# Minibinder variants against a Heyndrickxia ankyrin repeat protein

The target is an ankyrin repeat domain-containing protein from Heyndrickxia.

Target sequence: MKKEPLNIEIIREFIVAAHGNFEEVKRLVSKEPDLIHSVINWGGDDWESGLGAAAHTGNKEIAVWLLENGARMDIFAAAMLGHLNIVKEILNVYPDVIHSKGPHGIPLIRHAQIGGECALPVYEYLKSIVPEVSNK

Starting binder sequence: MMSAKELFEKIVEENRETLPEEAIEIFEELAEEFDGYALEDLGKLSGSSKDDGSFFFSKKLGEKNFLFVDYDPAEDENLVILVVGKELYIIRVQ

Predicted complex (target, then binder):
Amino acid sequence: MKKEPLNIEIIREFIVAAHGNFEEVKRLVSKEPDLIHSVINWGGDDWESGLGAAAHTGNKEIAVWLLENGARMDIFAAAMLGHLNIVKEILNVYPDVIHSKGPHGIPLIRHAQIGGECALPVYEYLKSIVPEVSNK
Amino acid sequence: MMSAKELFEKIVEENRETLPEEAIEIFEELAEEFDGYALEDLGKLSGSSKDDGSFFFSKKLGEKNFLFVDYDPAEDENLVILVVGKELYIIRVQ
Repeated sequence: MKKEPLNIEIIREFIVAAHGNFEEVKRLVSKEPDLIHSVINWGGDDWESGLGAAAHTGNKEIAVWLLENGARMDIFAAAMLGHLNIVKEILNVYPDVIHSKGPHGIPLIRHAQIGGECALPVYEYLKSIVPEVSNK
Repeated sequence: MMSAKELFEKIVEENRETLPEEAIEIFEELAEEFDGYALEDLGKLSGSSKDDGSFFFSKKLGEKNFLFVDYDPAEDENLVILVVGKELYIIRVQ
């Protein structure tokens, strides 16, 4: 028996909640577990998952909870959470990913910044390999 | 560079016809709350200011609402995200 595709409205509700409302995230996923994998397009190239929303807002508790419930890890969440080895190994294979932007155009290095102290090794690593404009 | 008050006032002015009244009222309240702040002071409040002039700022607005501001000095652009209940508003201001 195949489930119907999820309604875009409940997907939006989940992804909006993932920006900071942990109780609502838990409530929605308990009702519809398949939300854990959902992604919404906000327009153009602005795609966002629940994990993506938690990552760029620094919501570590939400991000970890989503990952423990099967969300798919990405480099932006890895950067916010301080997973240096994940970030390094991805960039070793695909170095141009360092220029990738997450949801809302937020750069990879900004995710490490919002991760704070635990993400400092990622921030220092990314800073060390991103050339600065020297003519300023 | 505009002040924090001016950022929120510009959002209201440019989006009054496209944002719901609740979102407009929130930005009006933010403009009043941050009267007297330079825009870069938001980065200091969050501890996020960097040497290149970039910063971000987040603030819970009661139980269900949330503000996120991200400043990109390369584009001289503020990305402003407002969550109001179940709705998300993405606004870019230069």

All structures and binding effects described here are computed predictions, not measurements.

## F68H

If F68H is introduced into the starting binder, predicted binding stays about the same. Phe68, on the binder's second strand, only grazes target His56, Ile106 and Ile114. Histidine rests against target Thr57, and binder Ser54 gains a hydrogen bond to target Gln113. Either ring seems acceptable here, and the starting design remains the running best.

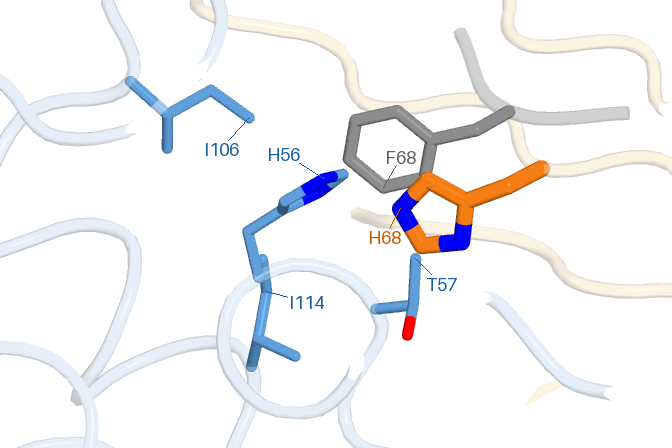
F68H near target His56, Thr57, Ile106 and Ile114, with the old side chain in gray, the new one in orange and target residues in blue. Only one of the repeated predictions is pictured each time, with dashes for its possible hydrogen bonds; a bond that most other predictions lack is treated as absent in the text.

## L79H

Modeling suggests that the binder retains its affinity with L79H. Leu79, on the third strand, lies against target His104 and Ile106, while histidine keeps only Ile106. Binder Asp52 and Ser54 gain hydrogen bonds to target Tyr123 and Gln113, respectively, and binder Leu88 leaves target Val16. Gains and losses may cancel, and the substitution is not kept.

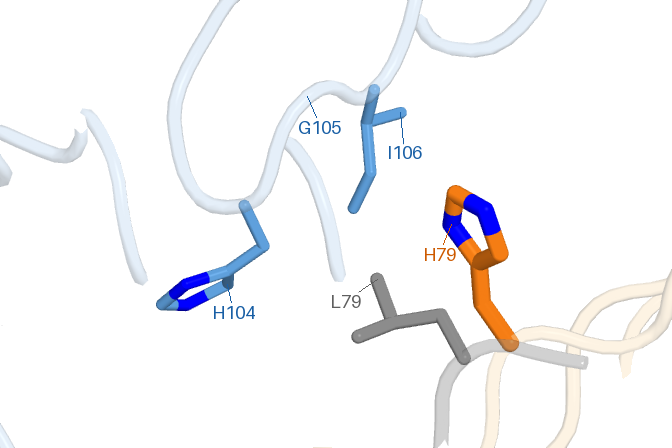
L79H beside target His104, Gly105 and Ile106.

## S58K

Following S58K, the complex shows improved predicted binding. Ser58, on the binder's first strand, has no lasting contact with the target. Lysine donates a hydrogen bond to the backbone of target Thr57, probably because it spans a gap that serine cannot. Binder Ser54 also gains a hydrogen bond to target Gln113. This variant becomes the running best.

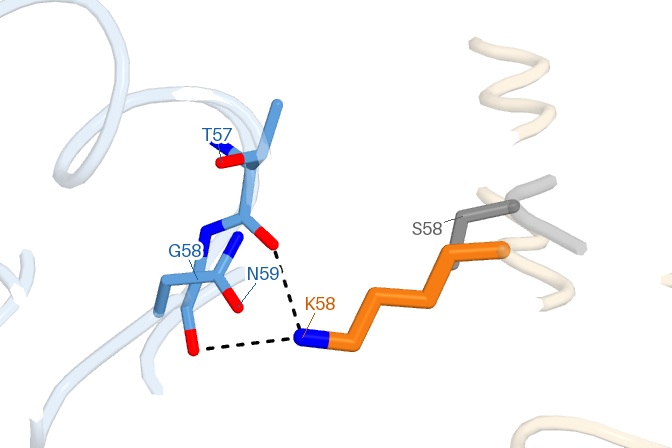
S58K beside target Thr57, Gly58 and Asn59.

## F66V

With F66V added to the S58K design, computed binding stays put. On the second strand, both phenylalanine and valine merely brush target His19, so the large ring appears to contribute little. A new backbone hydrogen bond between binder Ser48 and target Gln113 brings no clear benefit, and Phe66 stays.

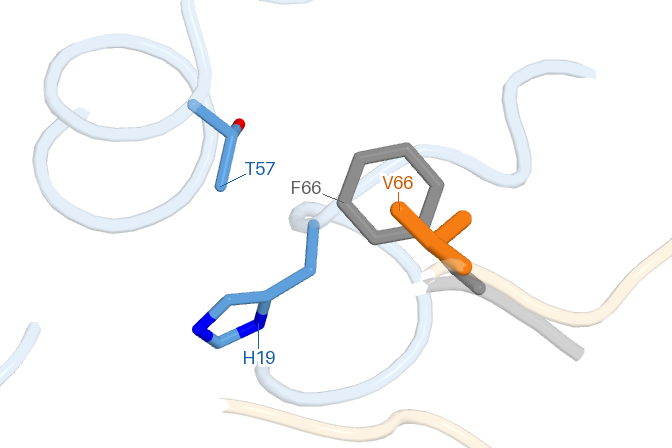
F66V near target His19 and Thr57.

## R92N

If R92N is introduced, binding is expected to change little. Arg92, on the fourth strand, hydrogen-bonds to the backbone of target His104, whereas the shorter asparagine finds no stable partner. Binder Lys50 also comes away from target Tyr123. Neither contact seems essential, and the running best is unchanged.

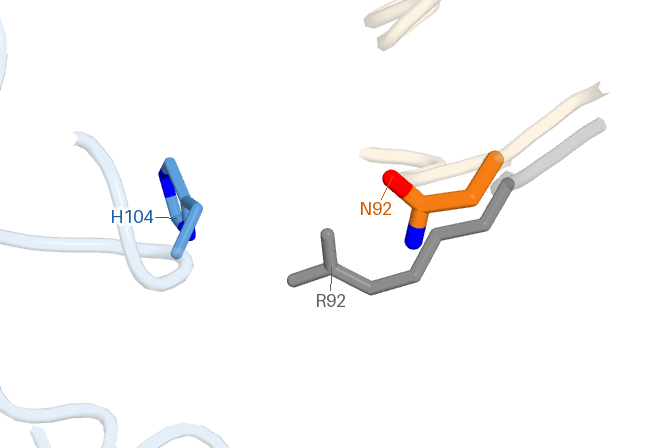
R92N beside target His104.

## V83H

Modeling suggests that the binder loses affinity with V83H. Valine and histidine both sit against target Val16 from the third strand, so the contacts alone do not explain the loss. A bulkier, more polar ring may suit this hydrophobic neighbor less well. Val83 is retained.

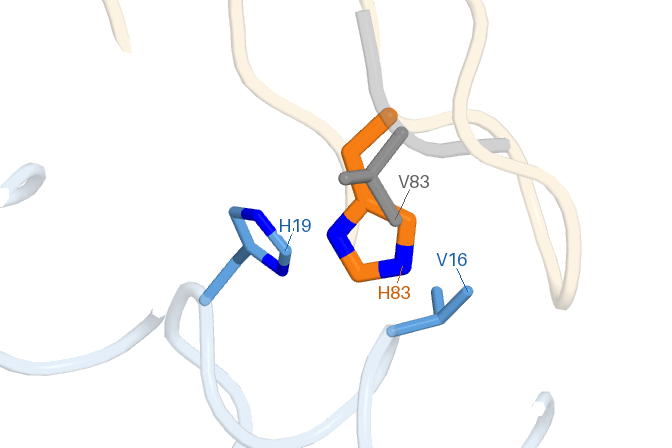
V83H near target Val16 and His19.

## L88E

Following L88E, predicted binding is severely impaired. Leu88, on the fourth strand, nestles against the rings of target His19 and Trp42. With glutamate, the binder cannot be placed reliably on the target, so its new contacts are unknown. A likely cause is the cost of burying a charge where a hydrophobic side chain fits. The substitution is dropped.

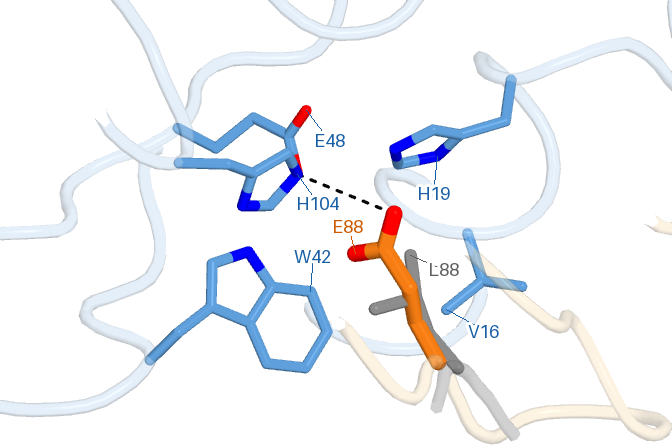
L88E with target Val16, His19, Trp42, Glu48 and His104.

## I81Y

With I81Y, computed binding goes down. Ile81, on the third strand, contacts target His104. Tyrosine keeps that contact and also reaches target His56, while binder Lys50 loses target Tyr123. The larger ring touches more of the target but may crowd the interface or bury its hydroxyl unfavorably. The running best keeps Ile81.

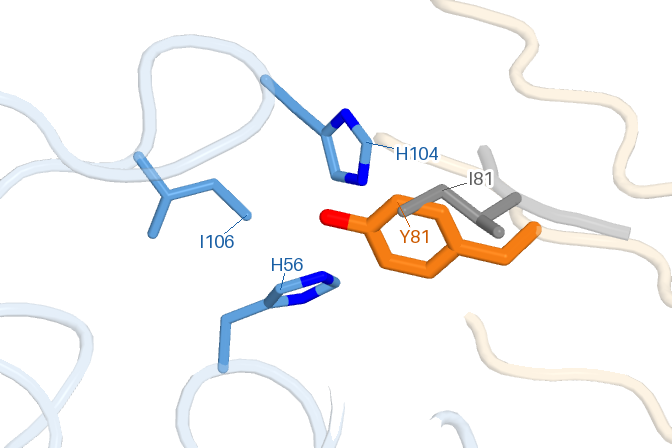
I81Y among target His56, His104 and Ile106.

## L88A

If L88A is introduced, binding is predicted to weaken. Alanine touches target Val16 but gives up leucine's contacts with target His19 and Trp42. The loss is milder than with glutamate, which suggests that removing hydrophobic bulk from this fourth-strand position is costly and adding a negative charge is costlier still. Leu88 stays.

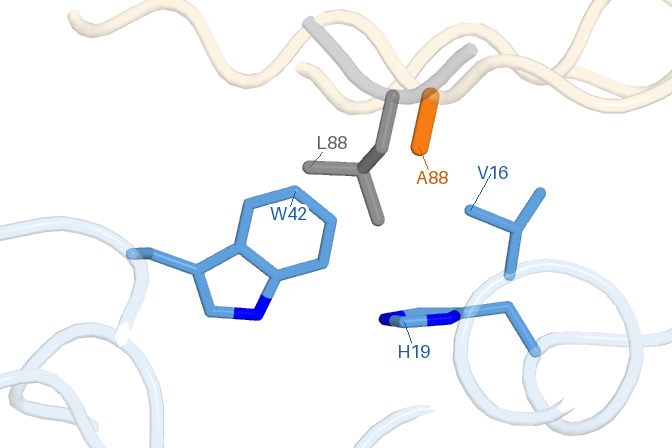
L88A near target Val16, His19 and Trp42.

## D52E

Modeling suggests that affinity holds steady with D52E. Asp52, in a binder loop, has no consistent partner, while the longer glutamate forms a hydrogen bond to target Tyr123 and a salt bridge with target Lys127. However, binder Lys50 and Phe56 lose their packing against target Tyr123 and Gln113, respectively. The exchange may be roughly even, and it is not carried forward.

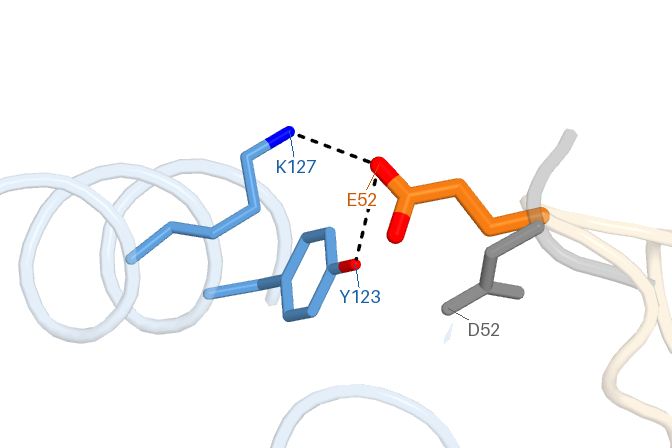
D52E near target Tyr123 and Lys127, with the old binder superimposed on the new pose.

## K86L

Following K86L, the modeled complex shows impaired binding. Lys86, in a binder loop, lies along target Glu13 and forms a salt bridge with it. Leucine preserves the packing but cannot pair with the charge, which plausibly explains the decline. Binder Ile81 also loses target His104. New hydrogen bonds, from binder Asp52 to target Tyr123 and from the backbone of binder Tyr71 to target Arg110, do not compensate. Lys86 is retained.

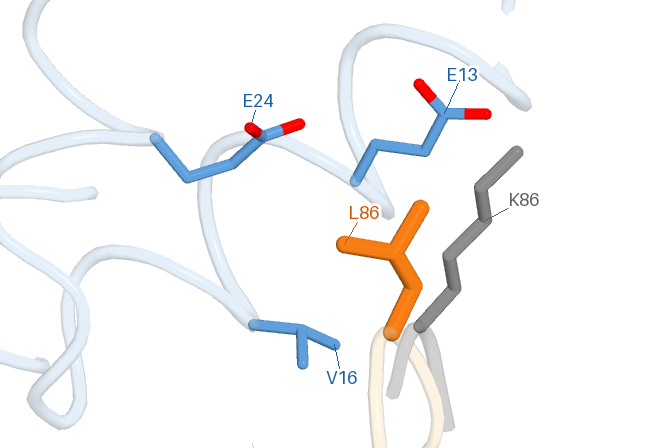
K86L near target Glu13, Val16 and Glu24.

## E87D

With E87D, predicted binding stays level. Glu87, on the fourth strand, forms a salt bridge with target Arg12, but the shorter aspartate only skims target Arg12 and Val16. Binder Lys50 separates from target Tyr123, as does binder Phe56 from target Gln113. This salt bridge appears dispensable, and the running best stands.

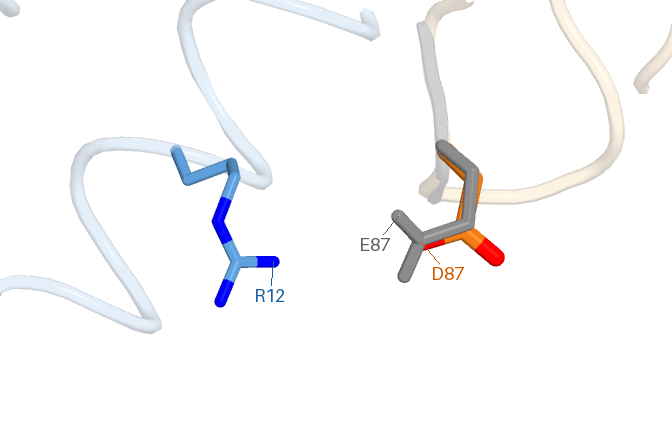
E87D beside target Arg12.

## S48N

If S48N is introduced, predicted binding improves greatly. Ser48, in a binder loop, makes no persistent contact, and asparagine only just reaches target Ile114, too little to explain the gain directly.

The surroundings change more. Binder Lys50 gains a hydrogen bond to the backbone of target Gln113, binder Asp52 also bonds to that glutamine, and binder Phe56 settles against target Arg110. Meanwhile, binder Lys50 leaves target Tyr123 and binder Ser54 loses its bond to target Gln113. Asparagine may favor a loop shape that fits this target helix better. S48N+S58K becomes the running best.

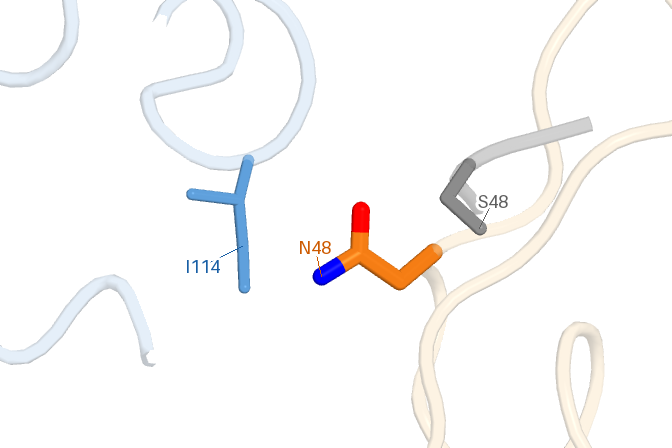
S48N beside target Ile114.

## F55I

Modeling suggests that F55I costs the binder affinity. Phe55, on the first strand, makes a backbone hydrogen bond to target Arg110, while isoleucine has no regular contact. Binder Phe56 shifts from target Arg110 and Gln113 to Thr57, binder Phe66 shifts from target His19 to Asn21, and binder Ser54 regains its bond to target Gln113. The Phe55 ring may therefore act indirectly, by positioning the binder's strands. It is retained.

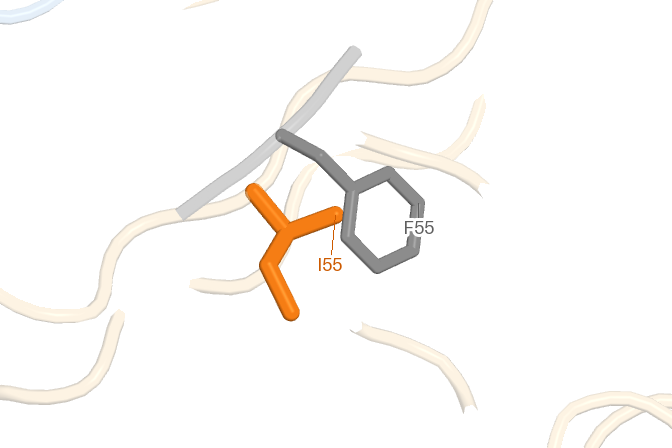
F55I, with no target residue close enough to be drawn.

## K58H

Following K58H, the complex shows essentially unchanged predicted binding. Histidine, like lysine, hydrogen-bonds from the first strand to the backbone of target Thr57. Since serine lacks this bond and fares worse, a donor with enough reach seems to matter more than a full positive charge. Lys58 stays.

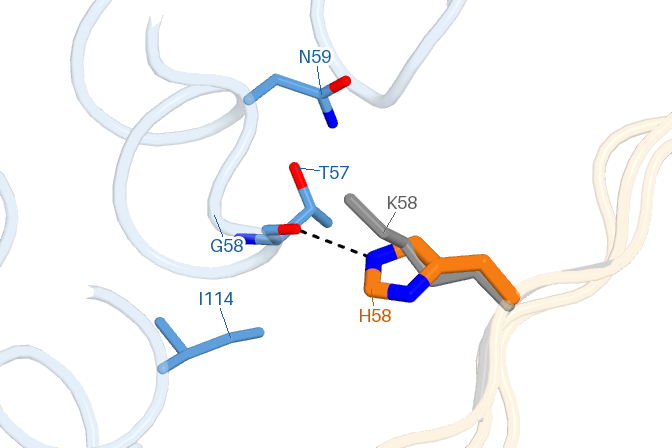
K58H with target Thr57, Gly58, Asn59 and Ile114.

## D70I

With D70I, computed binding goes up. Asp70, on the second strand, forms a salt bridge with target Arg110, which isoleucine trades for light contact with target Ile106 and Ile114. Binder Asn48 now packs against target Gln113 and hydrogen-bonds to its backbone and side chain. Binder Lys50 and Asp52 lose their bonds to that glutamine, and binder Phe55 loses its backbone bond to target Arg110.

A nonpolar side chain may suit the two target isoleucines better than a carboxylate does, though the rearranged loop contacts could also contribute. The substitution is kept.

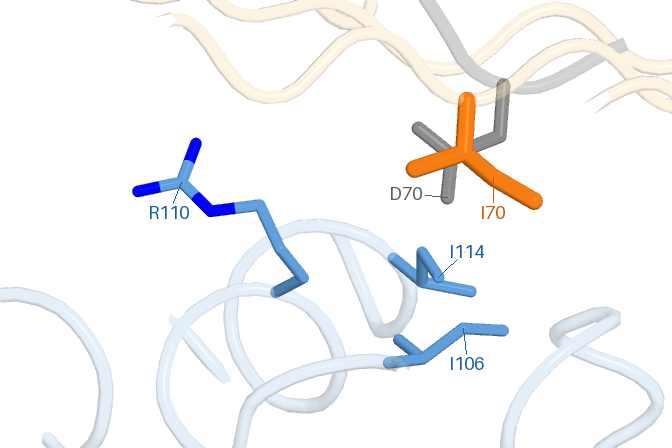
D70I among target Ile106, Arg110 and Ile114.

## S48N+S58K+D70I

The best design overall combines S48N+S58K+D70I. It is predicted to bind far better than the start, and its interface is modeled with confidence.

Final sequence: MMSAKELFEKIVEENRETLPEEAIEIFEELAEEFDGYALEDLGKLSGNSKDDGSFFFKKKLGEKNFLFVIYDPAEDENLVILVVGKELYIIRVQ

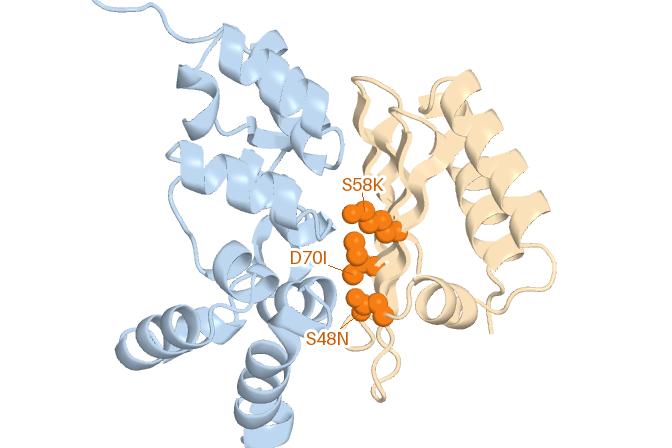
The final complex, with the target in pale blue, the binder in pale orange and the side chains of S48N+S58K+D70I as orange spheres.

## What this target wants from a binder

The predictions favor a hydrophobic strand face that covers target His19, Trp42, His104 and Ile106. Binder Leu88 needs its nonpolar bulk, while Val83 and Ile81 do better than the larger, more polar rings tried there. Binder Leu79 and the untested Ile90 complete this face. Nearby, position 70 prefers isoleucine to aspartate, even at the cost of its salt bridge.

Around that face, the predictions favor particular polar groups on the binder: asparagine at 48 beside target Gln113, a long hydrogen-bond donor at 58 for the backbone of target Thr57, and lysine at 86 opposite target Glu13. Binder positions 52, 66, 68, 79, 87 and 92 each tolerate the one substitution tried.

The models argue most strongly against a negative charge at binder position 88. They also disfavor shrinking that residue, placing polar rings at 81 or 83, removing the charge at 86, and replacing Phe55 with isoleucine.